A nanobody against a Terriglobales bleomycin resistance protein

The binder covers a patch of the Terriglobales bleomycin resistance protein where a helix lies beside a strand, with nonpolar side chains near the middle and charged residues around the rim. The binder is a 118-residue nanobody. All structures and outcomes here are computed, and none has been checked by experiment.

Target sequence: MSLEACHPALGIFDVVLATSFYLQWLRFQLDWEHRPENGGPSIMEVSRDLAVLHLTEHYGADHRVHVFIGIDDLEELHQEISERPNHNMRPGIETAAWREEFMSVIDPFGNRLALIQQSS

Starting nanobody: QVQLQESGGGLVQPGGSLRLSCAASGSTSSIAIIGWYRQVPGKERELVATIFSSGRTGFADSARGRFTISRGNAKNTVYLQMNNLKPEDTAVYYCWSRPARSTRGDTWGQGTQVTVSS

In silico complex, binder last:
Amino acid sequence: MSLEACHPALGIFDVVLATSFYLQWLRFQLDWEHRPENGGPSIMEVSRDLAVLHLTEHYGADHRVHVFIGIDDLEELHQEISERPNHNMRPGIETAAWREEFMSVIDPFGNRLALIQQSS
Amino acid sequence: QVQLQESGGGLVQPGGSLRLSCAASGSTSSIAIIGWYRQVPGKERELVATIFSSGRTGFADSARGRFTISRGNAKNTVYLQMNNLKPEDTAVYYCWSRPARSTRGDTWGQGTQVTVSS
């Protein structure tokens, strides 16, 4: 038996804001979306390459989640998102005490994605 | 391949209503989201309403309570009902679709003009 990938769940409260941030600005793909038959909160899976997130309207809407995501070319992503306007933020590349460069983005719900430059 | 055709735009007085239609054709079974964007000249497109294949809908704050989005019986047409229109709603409205499990299959319609003026 082996454990496999971990898919963090992030609280959202507005699917238009989530679509704009994750699907349009960060160019994640939508893998699937599930809406309970009783009209309860929705959950969707979004991914880009090997990074997979669950976005949920259930619990955690009031909680901030910090997710650390390894990336092989942080400067390329920074260039990509710098060419797309985002009125709420203009993230920059910073240096961590552990010597890796990183960039943090904060979604409209207070969740933080820390993108960490990995050694190839 | 998906193609989108908008219709229903026009000139309306403040407080009036319009219903936009987005007819999808082609490989429509793969569509996960259909949305409506609008664009005022010199500004970026703004997502104002979405409908997921599950039936989940969402609206921008500027549209909430005034707009509704629905799917027709054949599920190939999506309607945006816009009520209590304001001059600020004047824009070109674009239908947009996103397929499941891809970012490369996004499709945009050609746009339909909505003008709210007395």
């Amino acid at each position: 038996m082996s454990l496999e990938a971990c898919h963090p769940a992030l609280g959202i409260f507005d699917v238009v804001l989530a679509t704009s941030f994750y699907l349009q600005w960060l160019r994640f793909q939508l893998d699937w979306e599930h809406r309970p038959e009783n009209g309860g909160p929705s959950i969707m899976e979004v991914s880009r390459d090997l990074a997979v997130l669950h976005l949920t309207e259930h619990y955690g809407a009031d909680h901030r989640v910090h997710v650390f995501i390894g990336i092989d070319d942080l400067e390329e992503l920074h260039q990509e998102i710098s060419e797309r306007p985002n009125h709420n933020m203009r993230p920059g590349i910073e240096t961590a005490a552990w010597r890796e460069e990183f960039m943090s983005v904060i979604d409209p719900f207070g969740n933080r994605l820390a993108l960490i430059q990995q050694s190839s | 391949q998906v193609q989108l055709q908008e219709s229903g735009g026009g000139l309306v007085q403040p407080g009036g209503s319009l219903r936009l239609s987005c007819a999808a054709s082609g490989s429509t079974s793969s569509i996960a989201i259909i949305g409506w964007y609008r664009q005022v000249p010199g500004k970026e497109r703004e997502l104002v309403a979405t409908i997921f294949s599950s039936g989940r809908t969402g609206f921008a704050d500027s549209a909430r309570g005034r707009f509704t989005i629905s799917r027709g019986n054949a599920k190939n047409t999506v309607y945006l009902q816009m009520n209590n229109l304001k001059p600020e709603d004047t824009a070109v409205y674009y239908c947009w679709s996103r397929p499941a499990r891809s970012t490369r299959g996004d499709t945009w319609g050609q746009g339909t003009q909505v003008t709210v003026s007395s």

Numbering runs sequentially along each chain and follows no antibody scheme. At the start, the nanobody's framework residues Tyr37 and Leu47, with Trp96 of CDR3, meet the target helix at Val16, Thr19 and Gln24. Phe52 of CDR2 rests on target Val15, Leu30, Glu33 and Met44, while CDR3 runs past the target's Arg27 loop and along the following strand. A script chooses the substitutions, and each mutant is built on the running best.

1. Where R56S/T103R is made, the binder's predicted affinity climbs. In CDR2, Arg56 gives up packing on target Val15 and a salt bridge with target Glu57, and the short serine hydrogen-bonds to target Glu33 and Arg35. In CDR3, Arg103 keeps threonine's backbone hydrogen bond to target Arg27 and its packing on Arg27 and Gln29, and also reaches target Arg48, despite the like charge. Binder Glu44 gains contact with target His87, while binder Ile33 eases off target Leu30 and binder Gly55 loses its bond to Arg35. The new bonds and longer reach may outweigh the losses, but neither substitution is tested alone. Both are carried forward.

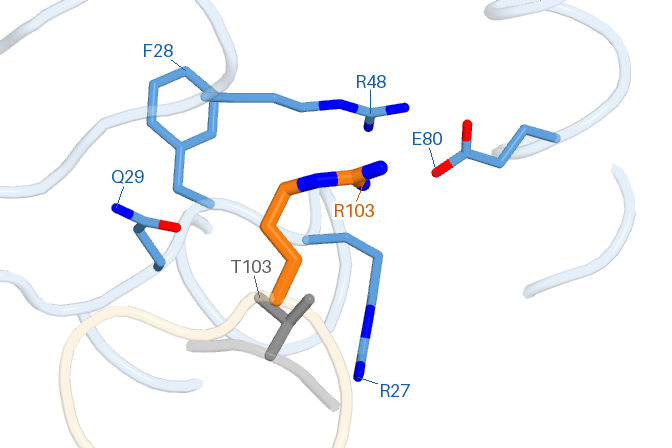
T103R near target Arg27, Gln29 and Arg48, with the old side chain gray, the new one orange and target residues blue. Throughout, dashed lines are the polar contacts of just the one model drawn; the discussion ignores those that don't recur across predictions.

2. The predicted effect of T50F/S56A/D106L on binding is strongly unfavorable, and no reliable pose emerges. Thr50 in CDR2 only grazes target Val15 and Val16, so a ring may not fit there. Ala56 lacks the hydroxyl that bonds to target Glu33 and Arg35, and Leu106 in CDR3 cannot keep aspartate's salt bridge with target Arg27. Any of these could be responsible, and all are dropped.

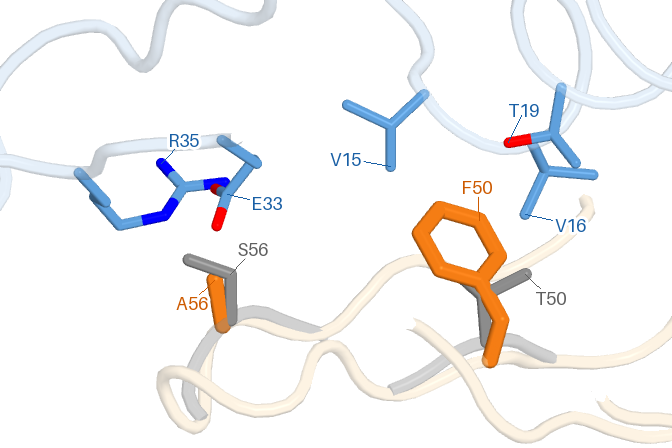
T50F and S56A with target Val15, Val16, Glu33 and Arg35.

3. Benchmarked against the running best, I33L/R98V ranks about equally for predicted binding. Arg98 in CDR3 packs on target Leu23 and hydrogen-bonds to the backbone of Leu23 and Phe28, whereas valine only brushes Leu23. Leu33 in CDR1 settles onto target Thr19, and binder Leu47 gains target Ser20, though binder Tyr37, Ser56 and Arg103 each lose an interaction. New packing, and removing a positive charge near target Arg27, may offset the losses. Neither substitution is kept.

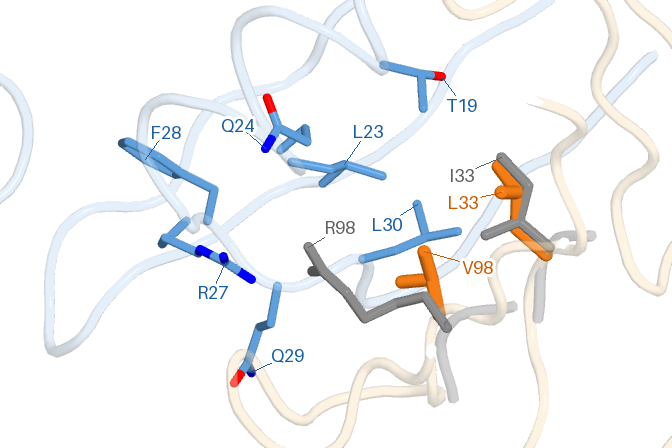
R98V and I33L with target Thr19, Leu23, Phe28 and Leu30.

4. Against the target, T50Y/R98Y/S102T is predicted to perform far worse than the running best, with no dependable pose. Position 50 again receives a ring, and Tyr98 cannot reproduce arginine's several hydrogen-bond donors for the target backbone. Ser102 in CDR3 only skims target Gln29, so its replacement looks the least likely cause. The mutant is discarded.

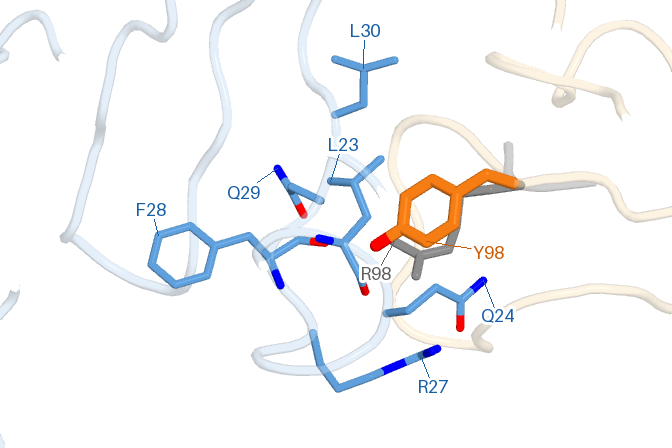
R98Y with target Leu23, Arg27 and Phe28.

5. With I33H/T50L/F52K, predicted affinity falls steeply and the binder cannot be placed with confidence. Lysine replaces the Phe52 ring that covers target Val15, Leu30, Glu33 and Met44, bringing a charge to a mostly nonpolar spot. His33 adds polarity near target Thr19, and Leu50 adds bulk beside the helix. Loss of the ring is a plausible cause, though not an isolated one. Nothing is kept.

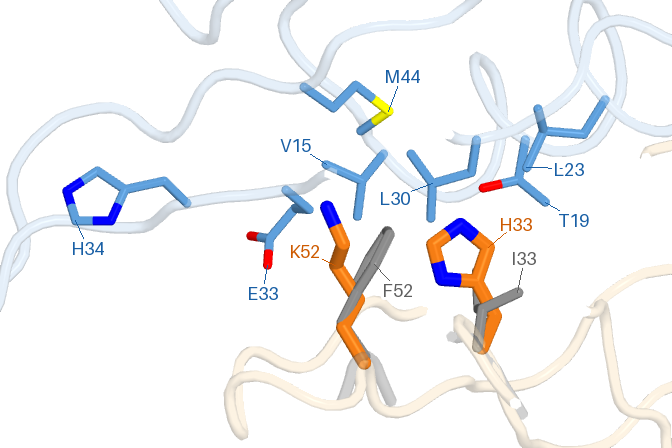
F52K and I33H with target Val15, Thr19, Leu30 and Met44.

6. T50F/S54V registers as strongly unfavorable for predicted binding and yields no trustworthy pose. Valine in CDR2 cannot make Ser54's hydrogen bond to target Glu33, and it puts a nonpolar branch beside that carboxylate. Phe50 may again crowd the target helix. Both are dropped.

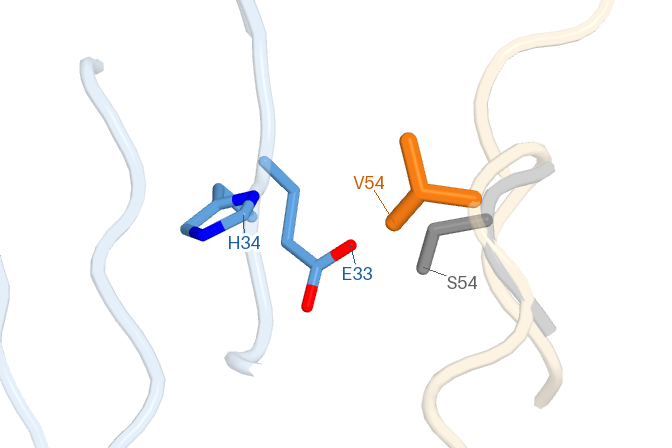
S54V with target Glu33 and His34.

7. Compared with the running best, S56K/F59D ranks far lower for predicted binding, and its pose is uncertain. Lys56 gives up serine's hydroxyl bonds to target Glu33 and Arg35, although the starting arginine shows that a long cation can be accommodated here. Phe59 in CDR2 lies lightly against target Asp14 and Val16, so an aspartate there may be repelled by Asp14. The running best stands.

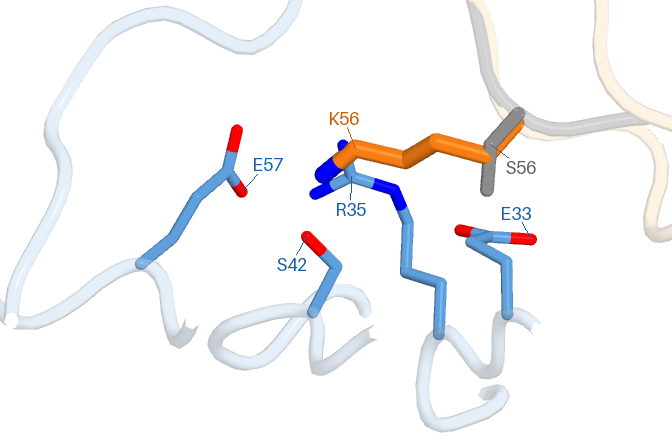
S56K with target Glu33, Arg35 and Glu57.

8. The A32G/A100L/R104D mutant is predicted to outperform the running best. Ala100 in CDR3 hardly reaches target Leu30, but leucine packs against it, and binder Ile33 regains its contact with the same residue. Gly32 in CDR1 remains at the edge of Leu30. Asp104 in CDR3 only brushes target Arg27, as arginine did, but now carries the complementary charge. Better burial of Leu30 and less repulsion are both plausible contributors. All three are carried forward.

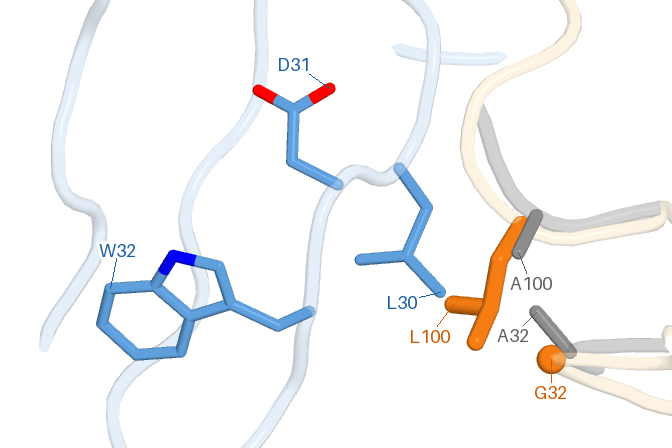
A100L and A32G with target Leu30, Asp31 and Trp32.

9. Where S54R/R98T is made, modelled affinity drops. Arg54 packs on target Glu33 and makes a backbone hydrogen bond to it, as binder Ser56 now does, but no salt bridge appears. Thr98 makes no lasting contact, giving up target Leu23 and Phe28, and binder Tyr37 stops packing on target Gln24. The losses along the helix probably outweigh anything gained in CDR2. Neither is kept.

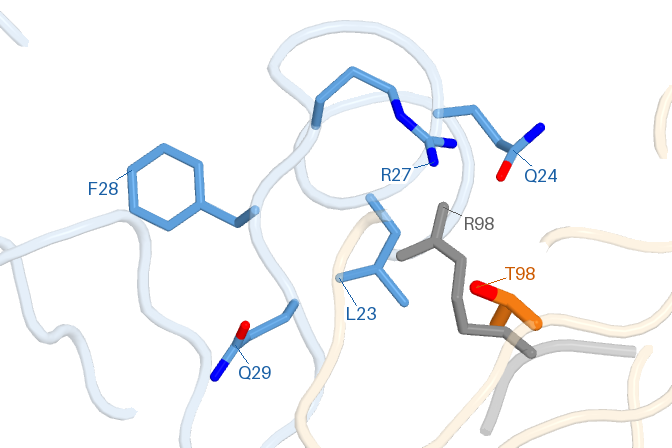
R98T with target Leu23, Gln24 and Phe28.

10. The computed effect of I33L/I34V/P99L on binding is roughly null. Position 33 trades packing on target Leu30 for packing on target Leu23, one nonpolar partner for another. Position 34 in CDR1 makes no stable target contact with either side chain, and Leu99 in CDR3 grazes Leu30 much as proline does. The running best is unchanged.

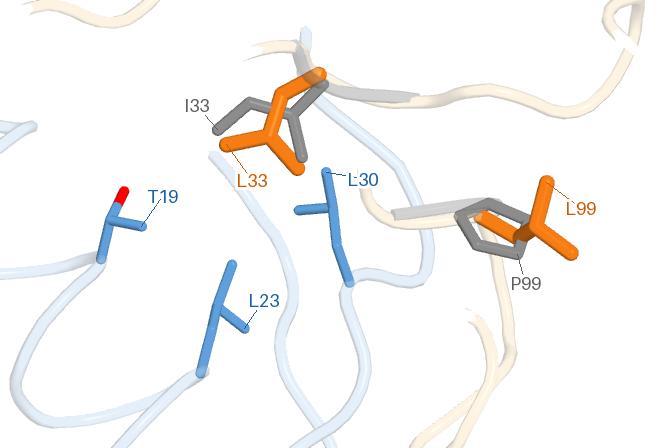
I33L and P99L with target Thr19, Leu23 and Leu30.

11. Set against the running best, G32A/S54T/R103S ranks far lower for predicted binding, with no credible pose. Ser103 is probably too short to match arginine's packing across target Arg27, Gln29 and Arg48. Thr54 keeps a hydroxyl, but its extra methyl may disturb the approach to target Glu33. Ala32 merely restores a residue that earlier designs tolerate. All are dropped.

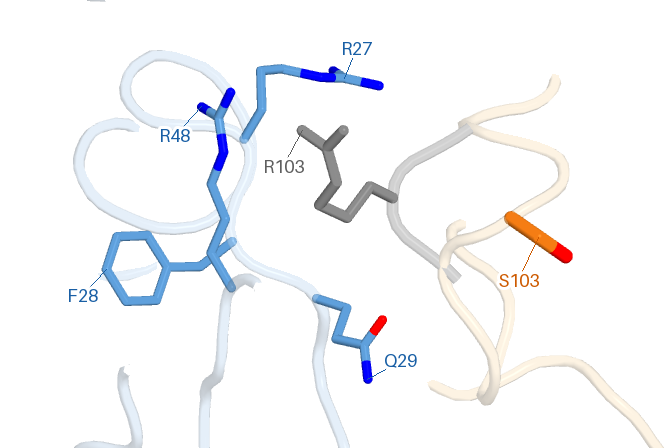
R103S with target Arg27, Gln29 and Arg48.

12. R98I/L100A/R103P is predicted to perform far worse than the running best. Ile98 still packs on target Leu23 but loses the bonds to the target backbone, and Ala100 still packs on target Leu30. Pro103 loses target Arg27 and Arg48 and only skims Gln29. Proline has no backbone NH and restricts the loop's shape, so it may compound the loss at position 98. The mutant is set aside.

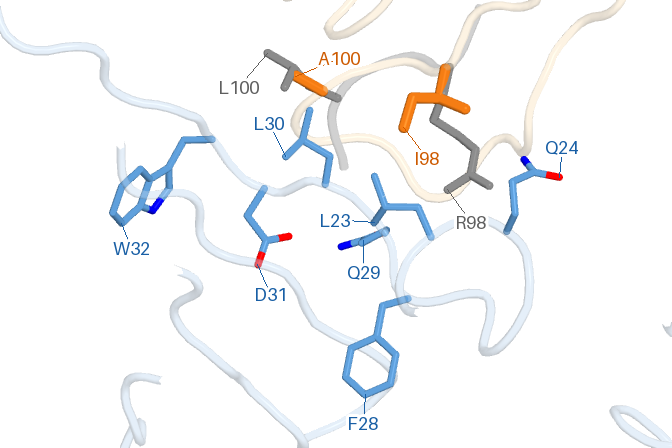
R98I and L100A with target Leu23, Phe28 and Leu30.

13. With T50K/G58R/F59E, expected affinity falls sharply and no pose is reliable. All three CDR2 positions lie close to target Val16, with positions 50 and 58 also near Val15. Long, charged side chains probably suit these valines poorly, and Glu59 again brings an acid toward target Asp14. None is kept.

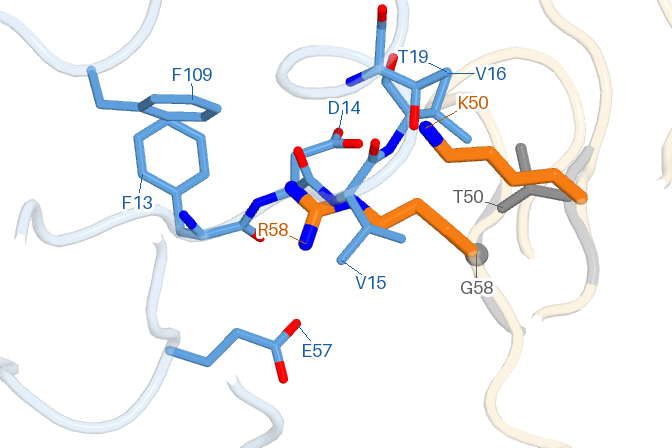
G58R and T50K with target Asp14, Val15, Val16 and Thr19.

14. W96Y/P99V/D106Y proves strongly unfavorable for predicted binding, leaving the pose unresolved. Tyr96 offers a smaller ring than the tryptophan that packs on target Thr19 and Gln24, and Tyr106 cannot form the salt bridge with target Arg27. Val99 replaces a proline that only brushes target Leu30. Since leucine is tolerated at 99, the other two substitutions are likelier causes. All are dropped.

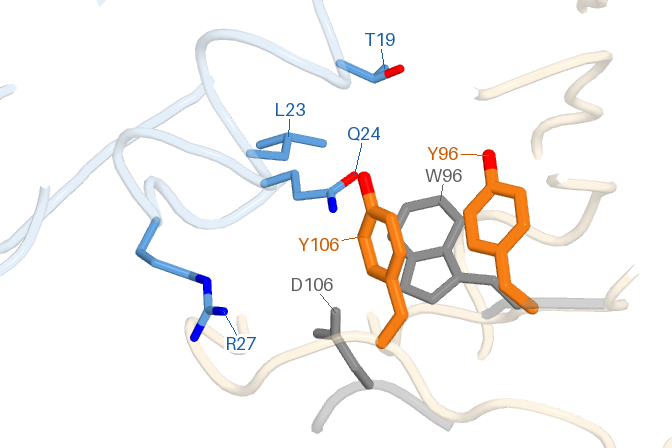
D106Y and W96Y with target Thr19, Gln24 and Arg27.

15. Benchmarked against the running best, R98K/P99L ranks about level for predicted binding. Lys98 keeps the like charge near target Arg27 yet loses arginine's packing and hydrogen bonds at target Leu23 and Phe28. Leu99 makes no lasting contact, and binder Tyr37 stops packing on target Gln24. The contacts do not explain why these losses cost so little. Neither substitution is adopted.

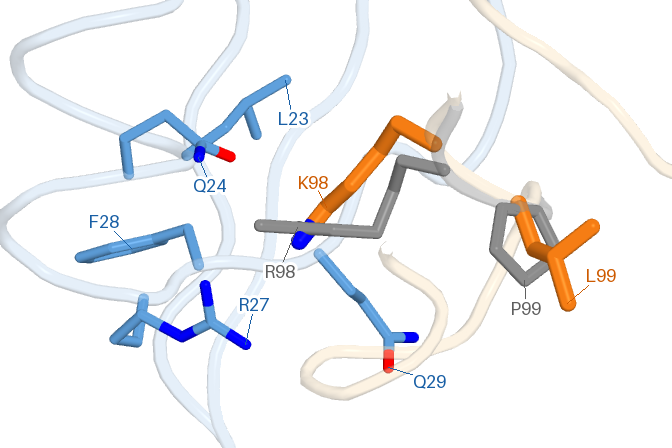
R98K and P99L with target Leu23, Arg27 and Phe28.

16. Against the target, F52Y/S54T/T57H is predicted to do far worse than the running best. The pose shifts, and none of the three CDR2 residues holds a contact: Phe52's packing, Ser54's bond to target Glu33 and Thr57's light touch on target Val15 all disappear. Binder Tyr37, Glu44 and Arg101 also lose packing. The site may have little room for an added hydroxyl at 52 or methyl at 54, though His57 could contribute too. The mutant is discarded.

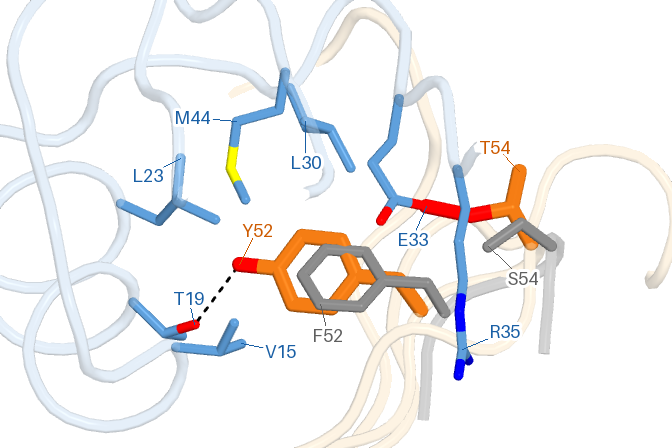
F52Y and S54T with target Val15, Leu30, Glu33 and Met44.

17. Where I33V/S56A/L100I is made, predicted affinity plunges and no convincing pose remains. Both binder residues that pack on target Leu30 change shape, as Val33 is shorter and Ile100 branches closer to the backbone. Ala56 again removes the hydroxyl serving target Glu33 and Arg35. Modest changes may add up when they affect two parts of the interface. None is kept.

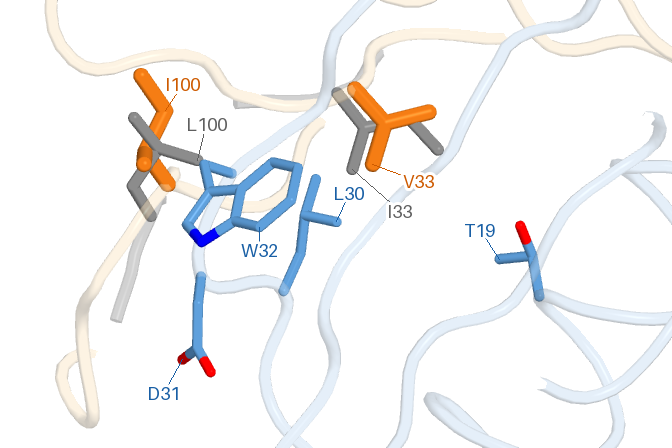
L100I and I33V with target Thr19, Leu30 and Asp31.

18. The modelled effect of S30G/R98V on binding is unfavorable. Position 30 in CDR1 has no stable target contact before or after. Val98 only grazes target Leu23 and Leu30, losing arginine's bonds to the target backbone. Binder Tyr37 also loses its hydrogen bond to target Gln24, and binder Arg103 its backbone bond to target Arg27. Valine breaks even in mutant 3, perhaps because Leu33 adds packing there. Both substitutions are dropped.

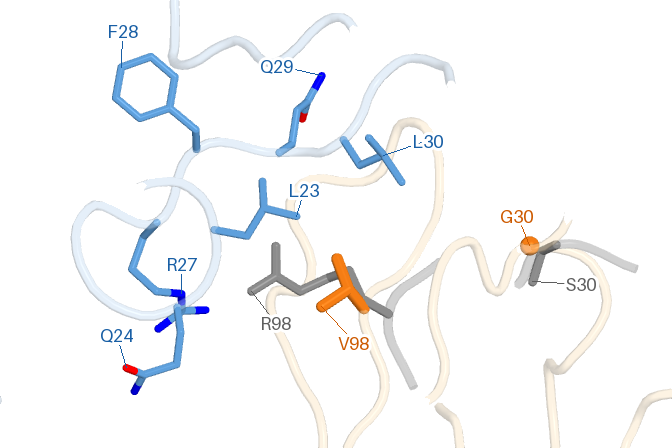
R98V and S30G with target Leu23, Gln24, Arg27 and Phe28.

19. Compared with the running best, S30G/F59V/P99L ranks higher for predicted binding. Gly30 and Leu99 make no lasting target contact. Val59 stays lightly against target Val16 and no longer touches target Asp14. These contacts do not explain the gain, which might come from altered loop flexibility or an easier fit beside the helix. All three are carried forward.

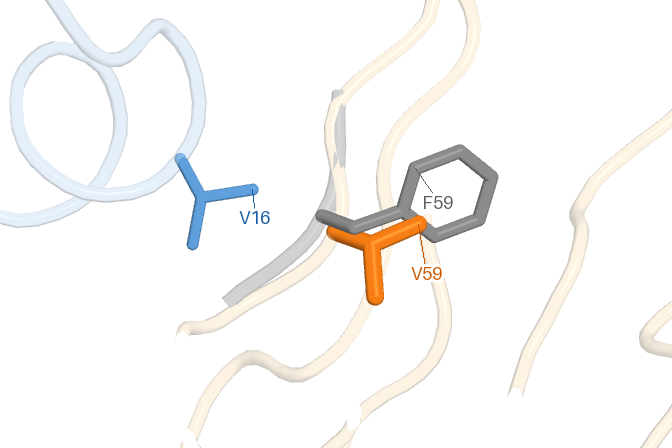
F59V with target Val16.

Mutant 19 is the overall best, with predicted binding far better than the start and a confidently modelled interface. It carries S30G/A32G/R56S/F59V/P99L/A100L/T103R/R104D.

Final nanobody: QVQLQESGGGLVQPGGSLRLSCAASGSTSGIGIIGWYRQVPGKERELVATIFSSGSTGVADSARGRFTISRGNAKNTVYLQMNNLKPEDTAVYYCWSRLLRSRDGDTWGQGTQVTVSS

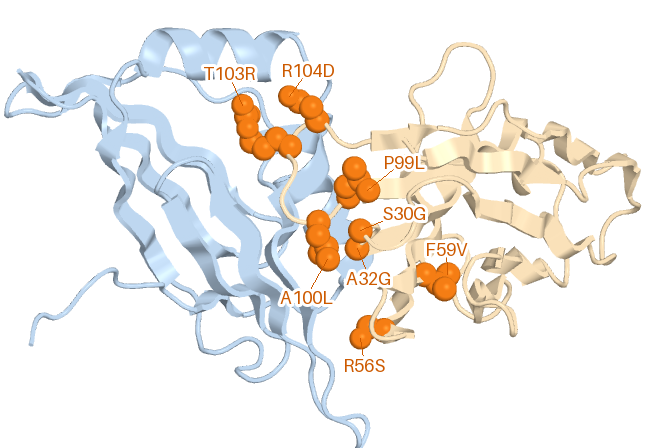
The whole final complex, with the target pale blue, the binder pale orange and side chains that differ from the start as orange spheres.

For this target, the predictions favor nonpolar cover at the center of the patch. Binder Ile33, Phe52 and Leu100 gather on target Leu30, with Phe52 also reaching Val15 and Met44, and leucine is an acceptable alternative at 33. Binder Leu47 and Trp96 lie on the target helix, where Tyr37 hydrogen-bonds to Gln24.

At the rim, they favor matched polar groups: serines at binder positions 54 and 56 for target Glu33, Asp106 for target Arg27, and framework Arg64 and Glu44 for target Asp14 and His87. Binder Arg101 pairs backbone to backbone with target Leu30, and Arg103 lies across target Arg27, Gln29 and Arg48. Arginine is the safest choice at binder position 98, where it bonds to the backbone of target Leu23 and Phe28, although two mutants replace it at no net predicted cost.

The predictions disfavor mutants that put larger side chains at binder position 50, valine or threonine at 54, alanine or lysine at 56, or acids at 59, and those that replace Phe52, Trp96, Arg103 or Asp106. Every mutant combines substitutions, so these preferences are inferences, best supported where the same pattern recurs.